# Replacements in a Nanobody Against a DUF1822 Family Protein

The target was a DUF1822 family protein from unclassified Richelia.

Target sequence: MLETNSEQSQKTSFTIPLGTKAHELARKCSQAVCNTGKDRNKVERVYLNSLAVYAVDFYFKFLGFETELKESNSQDKLMLQFLIEADLPVKNIGRFECISVEENTDNCEISPEVSFDRIGYIIVELSASQREAVILGFTKTYKPSFNLNQLHSVDDLIDYLTDKEEEFAAKNIP

Starting nanobody, numbered sequentially along the chain rather than by an antibody scheme: QVQLVESGGGLVQAEGSLRLSCLVSGDISIFNNAGWYRQAPGKQREFVARIFVFGKTRYADSVRGRFTISKDNSKKTLYLQMGSLQPEDTAVYYCRLSNGGEYWGQGTQVTVSS

Predicted structure:
């Protein structure tokens, strides 16, 4: 009896290590929120958001794209006092939102506080130990809630980044 | 520091073939995101082909099936095999490397006569 194994196994195509640098970044960002008197739930959300941003930043750099992490509101002490965002600007492409989920999550929510200038929303699964991240996929448009089986694939994300870079070049011809 | 030098261009008749090469020199991790662009006289530079570090490729619709991008990491060289060439493929061809920054070659002329 032959056993068929041809199922799409691309749900988790690339594991990103979250080492000392990732957690140092997350601690710095969460400490900025502690100074504003925010409750512990918001401090934890900022910590997890920073890990998600780090993971996407790592992956995009691995693919050869130039990210502008220092221009992210998630890394700005003043912006964190007003908004809790997990954005990542990418040079000549656009600005993404990075959304963390736990392992075995079926549904995801995107905060209504996220600014409308995003070209996409990238879903990042964080391991229970927070030592690893996996990019599950993305959506192009804002939805307050959706099922993760509706995500565009990571392979499609690469195509999307390329399309946006080419679109930018066409509009900004020297 | 980082230099990209194209070669392999020239004059070829329609339906002919050419292979372009791009030699990368300098202290850079080669071919995370590398590709070919072209610019015909009086036109804007346009995308031709791209190859990523893990081997995924993309092609412009106008060249799909006729052109093949490839790389040789040990030789630090990016290639473009061009087949079934047509006069509208006439352009200066540039290689591009994107490894957290953007680097371009000076280009090589490809001329396809009818």
């Amino acid at each position: 009896m032959l056993e068929t194994n041809s199922e799409q196994s691309q749900k988790t195509s690339f594991t990103i290590p979250l080492g000392t640098k990732a957690h140092e970044l997350a601690r710095k960002c969460s400490q900025a929120v502690c100074n504003t008197g925010k409750d512990r739930n918001k401090v934890e959300r900022v910590y997890l958001n920073s890990l998600a941003v780090y993971a996407v930043d790592f992956y995009f750099k691995f693919l050869g794209f130039e990210t502008e992490l220092k221009e992210s509101n998630s890394q700005d002490k003043l912006m964190l006092q007003f908004l809790i965002e997990a954005d990542l600007p990418v040079k000549n492409i656009g600005r993404f939102e990075c959304i963390s989920v736990e392992e075995n999550t079926d549904n995801c929510e995107i905060s209504p506080e996220v600014s409308f200038d995003r070209i996409g929303y990238i879903i990042v699964e964080l391991s229970a130990s927070q030592r690893e991240a996996v990019i599950l996929g993305f959506t192009k448009t804002y939805k307050p809630s959706f099922n993760l089986n509706q995500l565009h694939s990571v392979d499609d994300l690469i195509d999307y980044l390329t399309d946006k870079e080419e679109e930018f070049a066409a509009k900004n011809i020297p | 520091q980082v230099q990209l030098v194209e070669s392999g261009g020239g004059l070829v008749q329609a339906e002919g073939s050419l292979r372009l090469s791009c030699l990368v020199s300098g202290d850079i991790s080669i071919f995370n995101n590398a590709g070919w662009y072209r610019q015909a006289p009086g036109k804007q530079r346009e995308f031709v082909a791209r190859i990523f570090v893990f081997g995924k490729t993309r092609y412009a619709d106008s060249v799909r099936g006729r052109f093949t991008i490839s790389k040789d990491n040990s030789k630090k060289t990016l290639y473009l095999q061009m087949g079934s060439l047509q006069p509208e493929d006439t352009a200066v061809y540039y290689c591009r490397l994107s490894n957290g920054g953007e680097y371009w070659g000076q280009g090589t002329q490809v001329t396809v006569s009818s």

No laboratory measurements were used: the structures and the binding outcomes below are all computational predictions.

1. The first candidate carried one replacement in CDR2 of the starting nanobody, F54I. In this first parent, F54 packed against L63 and I158 of the target, both helix residues. With F54I, the association of this binder with the target was predicted to improve. The new I54 lay against F62 and L63, giving up I158. A likely reason is that a compact, branched aliphatic side chain suited this greasy patch better than a flat aromatic ring. F54I was carried forward into the new parent.

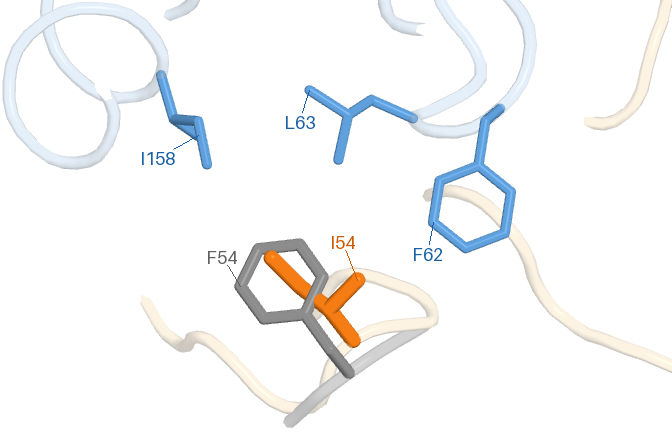
Close-up of F54I, with the old side chain in gray, the new one in orange, and target residues F62, L63 and I158 in blue. Throughout, dashed lines are the polar contacts of just the one model drawn; only those that persist from model to model count as bonds in the text.

2. The next candidate combined two CDR2 replacements, V53I and R58W. In the parent, V53 packed against the target's F62. R58 lay against D159 and T162, formed salt bridges with D159 and D163, and used its side chain to hydrogen-bond the backbone of D159. Against the target, the V53I, R58W variant was predicted to perform far worse than the parent. Its modelled pose was too uncertain for new contacts to be read. Tryptophan's bulk at position 58 may have been hard to accommodate, but the pair alone could not show which replacement was responsible. The parent was kept.

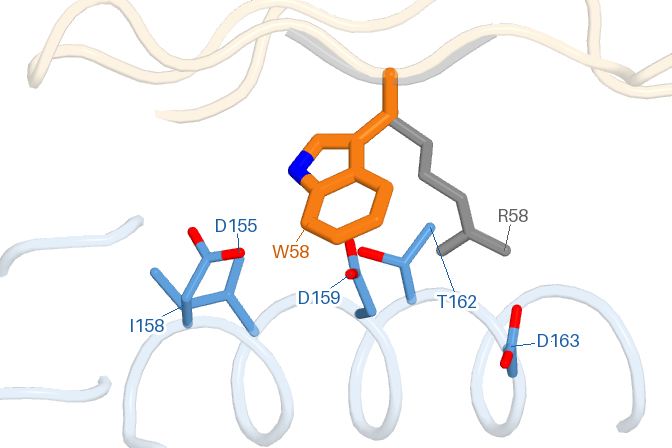
Close-up of R58W, laid onto the earlier design's pose, with target residues D155, I158, D159, T162 and D163.

3. In CDR1, the replacement was N32S. The side chain of N32 hydrogen-bonded the backbone of F62 on the target. The N32S variant was predicted to bind the target less avidly than the parent. S32 sat only at the margin of F62, L63 and G64, and the hydrogen bond was gone. Serine is also polar, but it is shorter than asparagine, so it probably could not reach as well. N32 stayed in the parent.

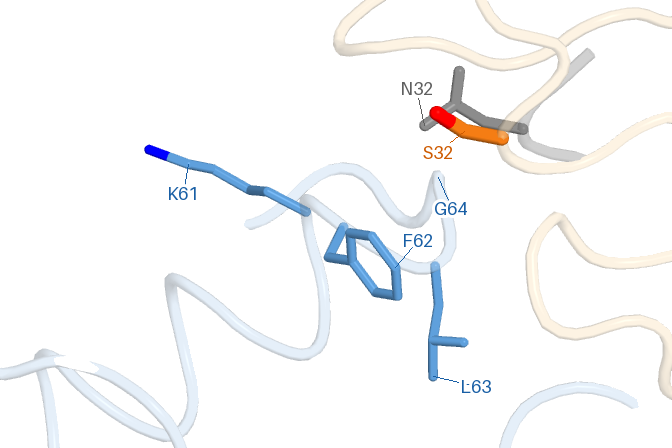
Close-up of N32S, with target residues K61, F62, L63 and G64.

4. V53I was then tried by itself, in the parent that already held F54I. V53 in CDR2 packed against F62 of the target. With V53I, the association of this binder with the target was predicted to improve. I53 rested on the same F62, so the list of contacts did not change. The extra carbon of isoleucine may simply have covered more of the phenylalanine. The result also shifted suspicion for candidate 2 toward R58W. V53I joined F54I in the new parent.

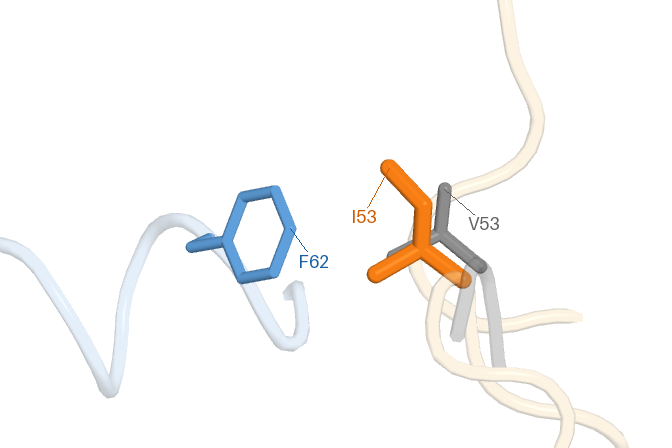
Close-up of V53I, with target residue F62.

5. The replacement in CDR3 was S98E. The side chain of S98 hydrogen-bonded the backbone of G64, in a loop of the target. Against the target, the S98E variant was predicted to perform far worse than the parent. E98 lost that hydrogen bond and came close to E66 and E165, two target residues that also carry negative charge. Repulsion between like charges is the probable cause. S98 was retained.

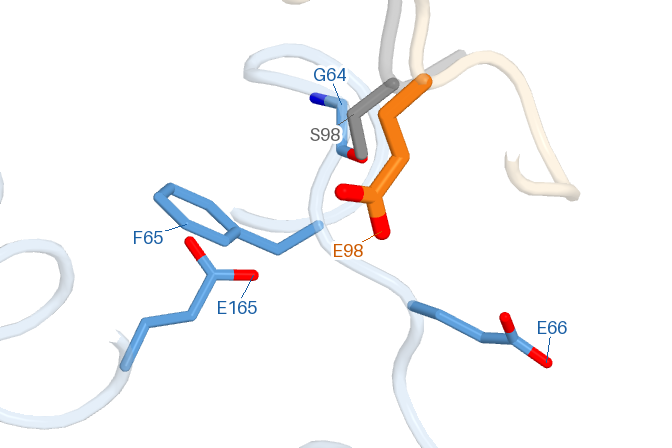
Close-up of S98E, with target residues G64, F65, E66 and E165.

6. The next candidate, I54F, restored the starting residue at position 54, now beside I53. In the parent, I54 packed against the target's F62 and L63. The I54F variant was predicted to bind the target far less avidly than the parent. F54 kept F62 but no longer packed against L63. This agreed with candidate 1 and suggested that the larger, flat ring fitted the patch less well than isoleucine did. I54 remained in the parent.

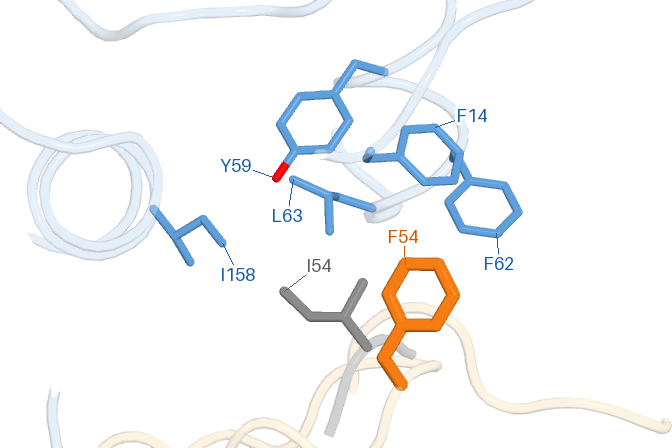
Close-up of I54F, with target residues F14, Y59, F62, L63 and I158.

7. N33F returned to CDR1. The side chain of N33 hydrogen-bonded the backbone of the target's L63, and the residue also packed against G64. With N33F, the association of this binder with the target was predicted to deteriorate greatly. The pose was not dependable enough to assign contacts to F33. Phenylalanine is bulkier and its side chain cannot form such a hydrogen bond, so both size and lost polarity may have counted against it. The parent did not change.

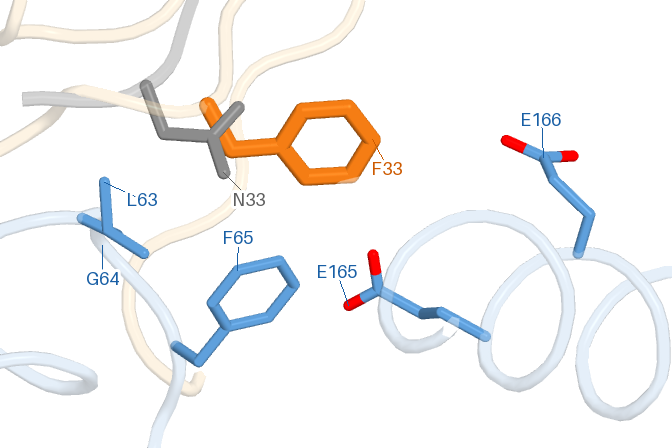
Close-up of N33F, with target residues L63, G64, F65, E165 and E166.

8. Two replacements were combined here, I53W in CDR2 and R96K in CDR3. I53 packed against F62, while R96 formed a salt bridge with E165, a helix residue of the target. Against the target, the I53W, R96K variant was predicted to perform far worse than the parent. W53 still lay on F62, but K96 came only marginally near E165 and the salt bridge was lost. Elsewhere, the binder's own E102 moved close to E165, placing like charges together. N33 lost its packing on G64, I54 its packing on L63, and S98 its hydrogen bond to G64. The weakened charge pairing may have contributed, but the two replacements could not be separated. Neither was kept.

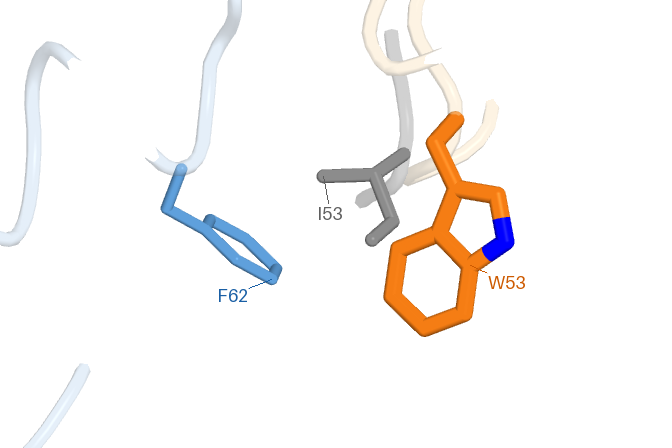
Close-up of I53W, with target residue F62.

9. R58T tested another side chain at position 58 in CDR2. The parent's R58 packed against D159 and T162, formed salt bridges with D159 and D163, and hydrogen-bonded the backbone of D159. The R58T variant was predicted to bind the target about as well as the parent. T58 made only marginal contact with D159 and T162, while the binder's framework residue F47 gained packing on T162. That gain may have offset part of the loss, and the arginine's charge seemed less important than its many contacts implied. The parent, still with R58, was kept.

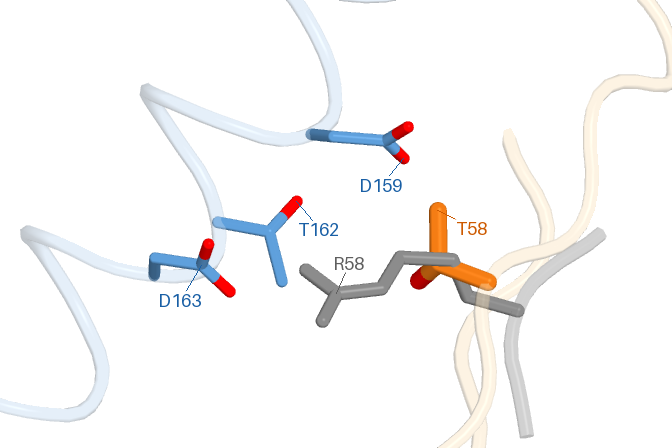
Close-up of R58T, with target residues D159, T162 and D163.

10. F52N altered an aromatic residue in CDR2. F52 packed against L63, F65 and I158 of the target. With F52N, the association of this binder with the target was predicted to deteriorate greatly. N52 hydrogen-bonded D159 and packed against T162, and the whole pose shifted. N33 now contacted T162 and E165, and R50 formed a salt bridge with D159, but N32 and N33 lost their hydrogen bonds to the backbones of F62 and L63. The new polar contacts probably did not repay the lost hydrophobic packing. F52 was retained.

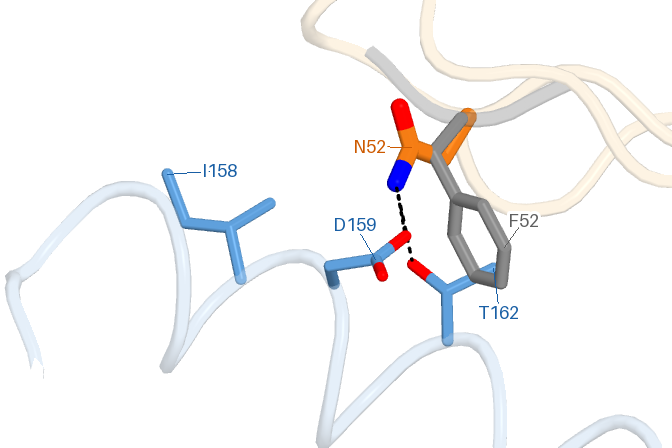
Close-up of F52N, with the old binder laid onto the new pose and target residues I158, D159 and T162.

11. This candidate paired I53E with K56Y, both in CDR2. I53 packed against F62. K56 packed against D155 and I158 and formed salt bridges with D155 and D159. Against the target, the I53E, K56Y variant was predicted to perform far worse than the parent. No reliable contacts could be read for either new residue. The pair put a charged group where a greasy one had faced F62 and removed a positive charge from an acidic stretch. Either change could have done harm, and their shares were unresolved. The parent stood.

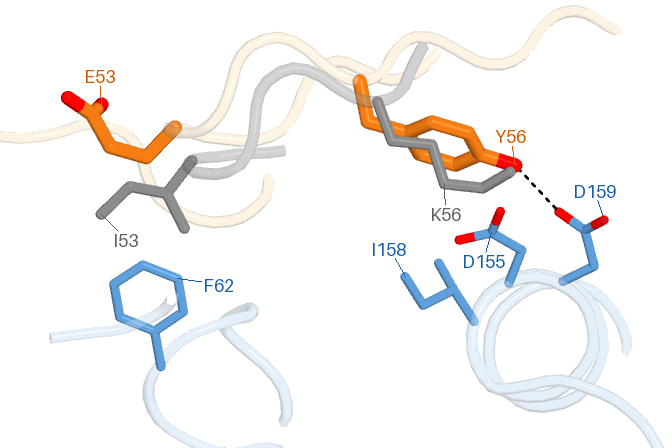
Close-up of K56Y and I53E, with target residues F62, D155, I158 and D159.

12. Position 58 was revisited with R58I. As before, the parent's R58 packed against D159 and T162, formed salt bridges with D159 and D163, and hydrogen-bonded the backbone of D159. The R58I variant was predicted to bind the target more avidly than the parent. I58 packed against I158, D159 and T162, giving up the salt bridges and the hydrogen bond. Its greasy side chain probably gained from meeting I158, a contact that neither arginine nor threonine had made. R58I was added to F54I and V53I in the new parent.

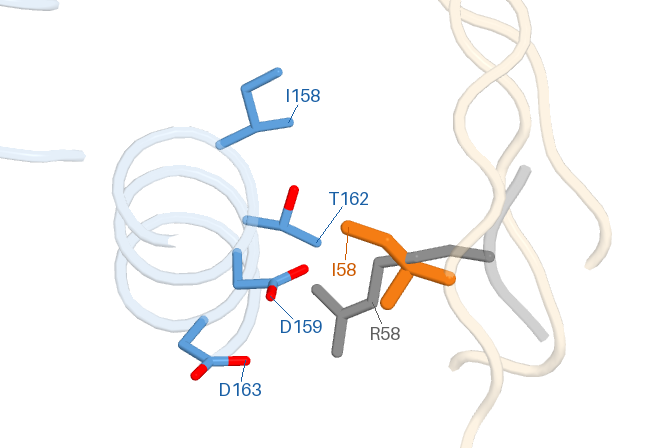
Close-up of R58I, with target residues I158, D159, T162 and D163.

13. F52Y in CDR2 was combined with S98D in CDR3. F52 packed against L63, F65 and I158, and the side chain of S98 hydrogen-bonded the backbone of G64. With F52Y and S98D, the association of this binder with the target was predicted to deteriorate greatly. The pose was too uncertain to show what Y52 or D98 touched. A negative charge at position 98 may again have been unwelcome near the target's glutamates, as with S98E, but the effect of F52Y remained unknown. Both were dropped.

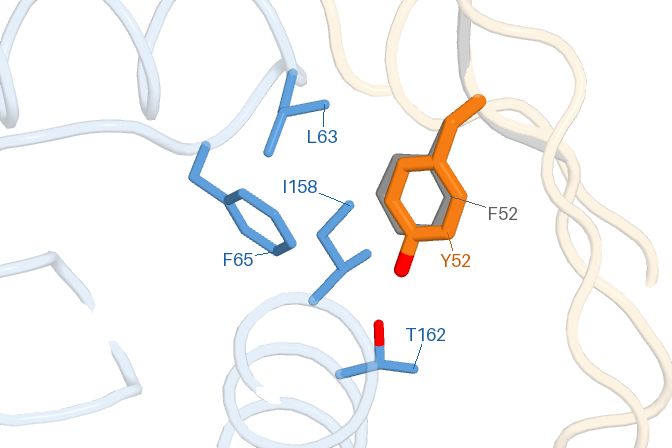
Close-up of F52Y, laid onto the earlier design's pose, with target residues L63, F65, I158 and T162.

14. N32Q in CDR1 was joined by R50W in CDR2. The side chain of N32 hydrogen-bonded the backbone of F62. R50 packed against T162 and formed salt bridges with E165 and E166 of the target. Against the target, the N32Q, R50W variant was predicted to perform far worse than the parent. Again, no trustworthy contacts could be assigned to the new residues. Tryptophan carries no charge to pair with the two glutamates, which may explain part of the loss, though N32Q could also have contributed. The parent was unchanged.

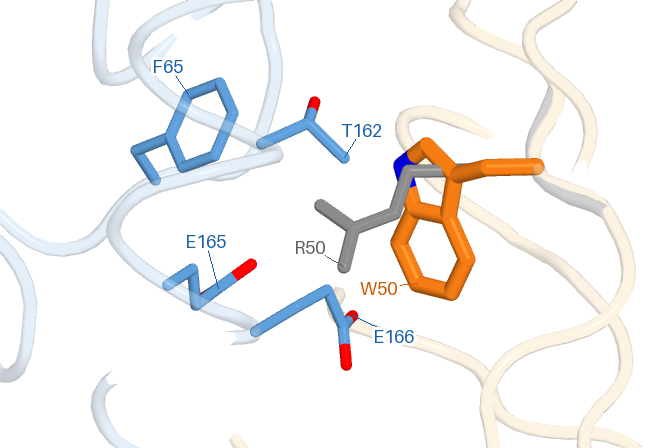
Close-up of R50W, laid onto the earlier design's pose, with target residues F65, T162, E165 and E166.

15. I30V in CDR1 and G101K in CDR3 were introduced together. Neither I30 nor G101 had a steady contact with the target. The I30V, G101K variant was predicted to bind the target more avidly than the parent. V30 and K101 made no steady contact either. Elsewhere, F47 packed against T162, and the backbone of G100 hydrogen-bonded the backbone of G64, while I54 lost its packing on F62. The added positive charge may have helped at a distance against an acidic surface, but the contacts did not settle this or divide the credit. Both replacements were carried forward.

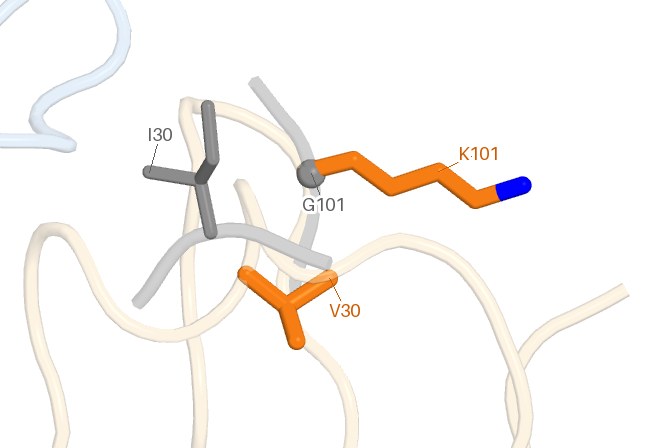
Close-up of I30V and G101K, with the old binder laid onto the new pose and no target residue near enough to be drawn.

16. N99R was placed in CDR3 of this parent. N99 had only a marginal contact with the target's G64. With N99R, the association of this binder with the target was predicted to deteriorate. R99 had no steady contact. I54 regained packing on F62, but N33 lost its packing on G64. The larger side chain may have disturbed the CDR3 fit near G64, although these modest changes did not firmly explain the result. N99 was kept.

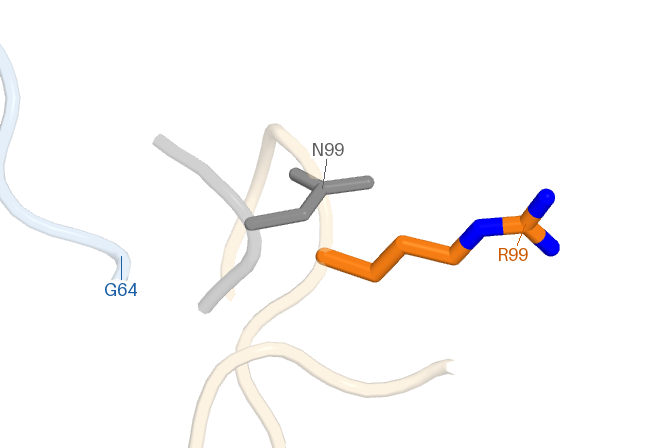
Close-up of N99R, with target residue G64.

17. I28V was a small aliphatic change in CDR1. I28 had no steady contact with the target. Against the target, the I28V variant was predicted to perform on par with the parent. V28 likewise touched nothing steadily. I54 gained packing on F62, while F47 lost its packing on T162. The similarity of the two side chains, away from direct contact, fits the small effect. The parent was retained with I28.

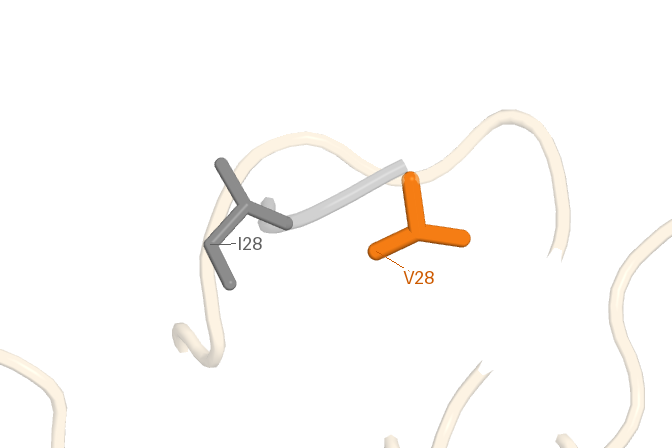
Close-up of I28V, with the old binder laid onto the new pose and no target residue near enough to be drawn.

18. N33S tested a shorter polar residue in CDR1. The side chain of N33 hydrogen-bonded the backbone of L63, and the residue packed against G64. The N33S variant was predicted to bind the target less avidly than the parent. S33 had only marginal contact with L63 and G64. N32 gained packing on F62 and L63, and I54 on F62, but F47 and R50 both lost packing on T162. Serine's shorter reach probably cost the hydrogen bond, and the gains nearby did not make up for it. N33 stayed.

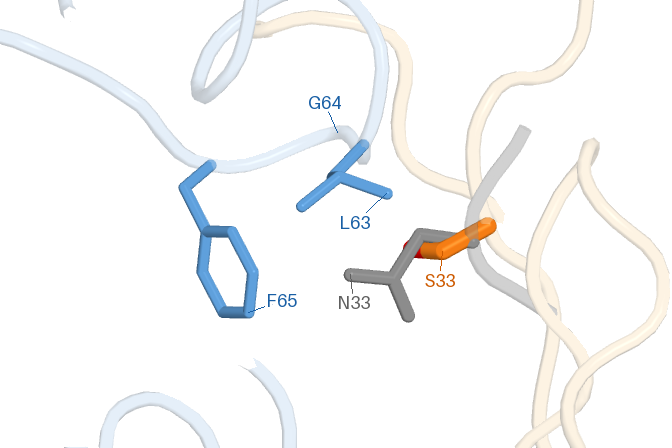
Close-up of N33S, with target residues L63, G64 and F65.

The overall best was the design from candidate 15, which carried F54I, V53I, R58I, I30V and G101K. It was predicted to bind far better than the starting nanobody.

Final sequence: QVQLVESGGGLVQAEGSLRLSCLVSGDISVFNNAGWYRQAPGKQREFVARIFIIGKTIYADSVRGRFTISKDNSKKTLYLQMGSLQPEDTAVYYCRLSNGKEYWGQGTQVTVSS

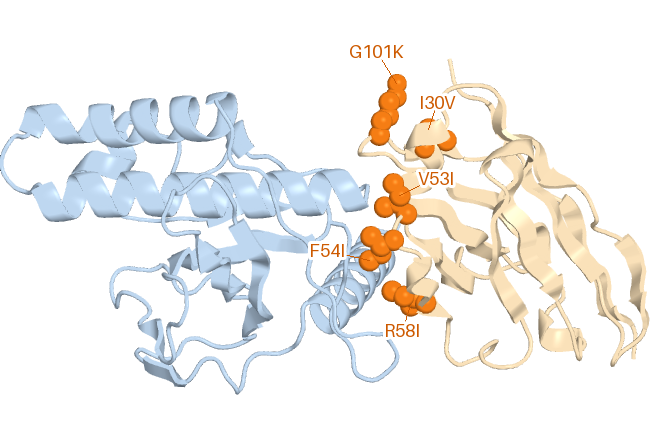
The whole final complex, with the target in pale blue, the binder in pale orange, and the side chains that differ from the start shown as orange spheres.

Taken together, the predictions favored a binder that met this target with a greasy CDR2 flanked by polar and positively charged residues. Around F62 and L63, isoleucine was preferred at position 53 over valine and at position 54 over phenylalanine. Position 52 called for a large hydrophobic side chain, since asparagine there was costly; tyrosine was tried only alongside S98D and remained unjudged. At position 58, isoleucine did better than arginine, and threonine merely matched arginine. Tryptophan there was doubtful, having failed in a pair whose other member later helped.

In CDR1, asparagine was favored at both 32 and 33, where its side chain hydrogen-bonded the target's backbone. Serine was worse at each position, and phenylalanine was much worse at 33. In CDR3, a small polar serine suited position 98 beside G64, while glutamate there should be avoided because E66 and E165 lie close by.

R50, K56 and R96 faced the acidic residues D155, D159, E165 and E166. Keeping their positive charges appeared sensible, but each was replaced only as part of a pair, so that advice is tentative. The benefit of I30V with G101K likewise belongs to the pair, and the loss with N99R suggests that extra positive charge in CDR3 was not helpful at every position.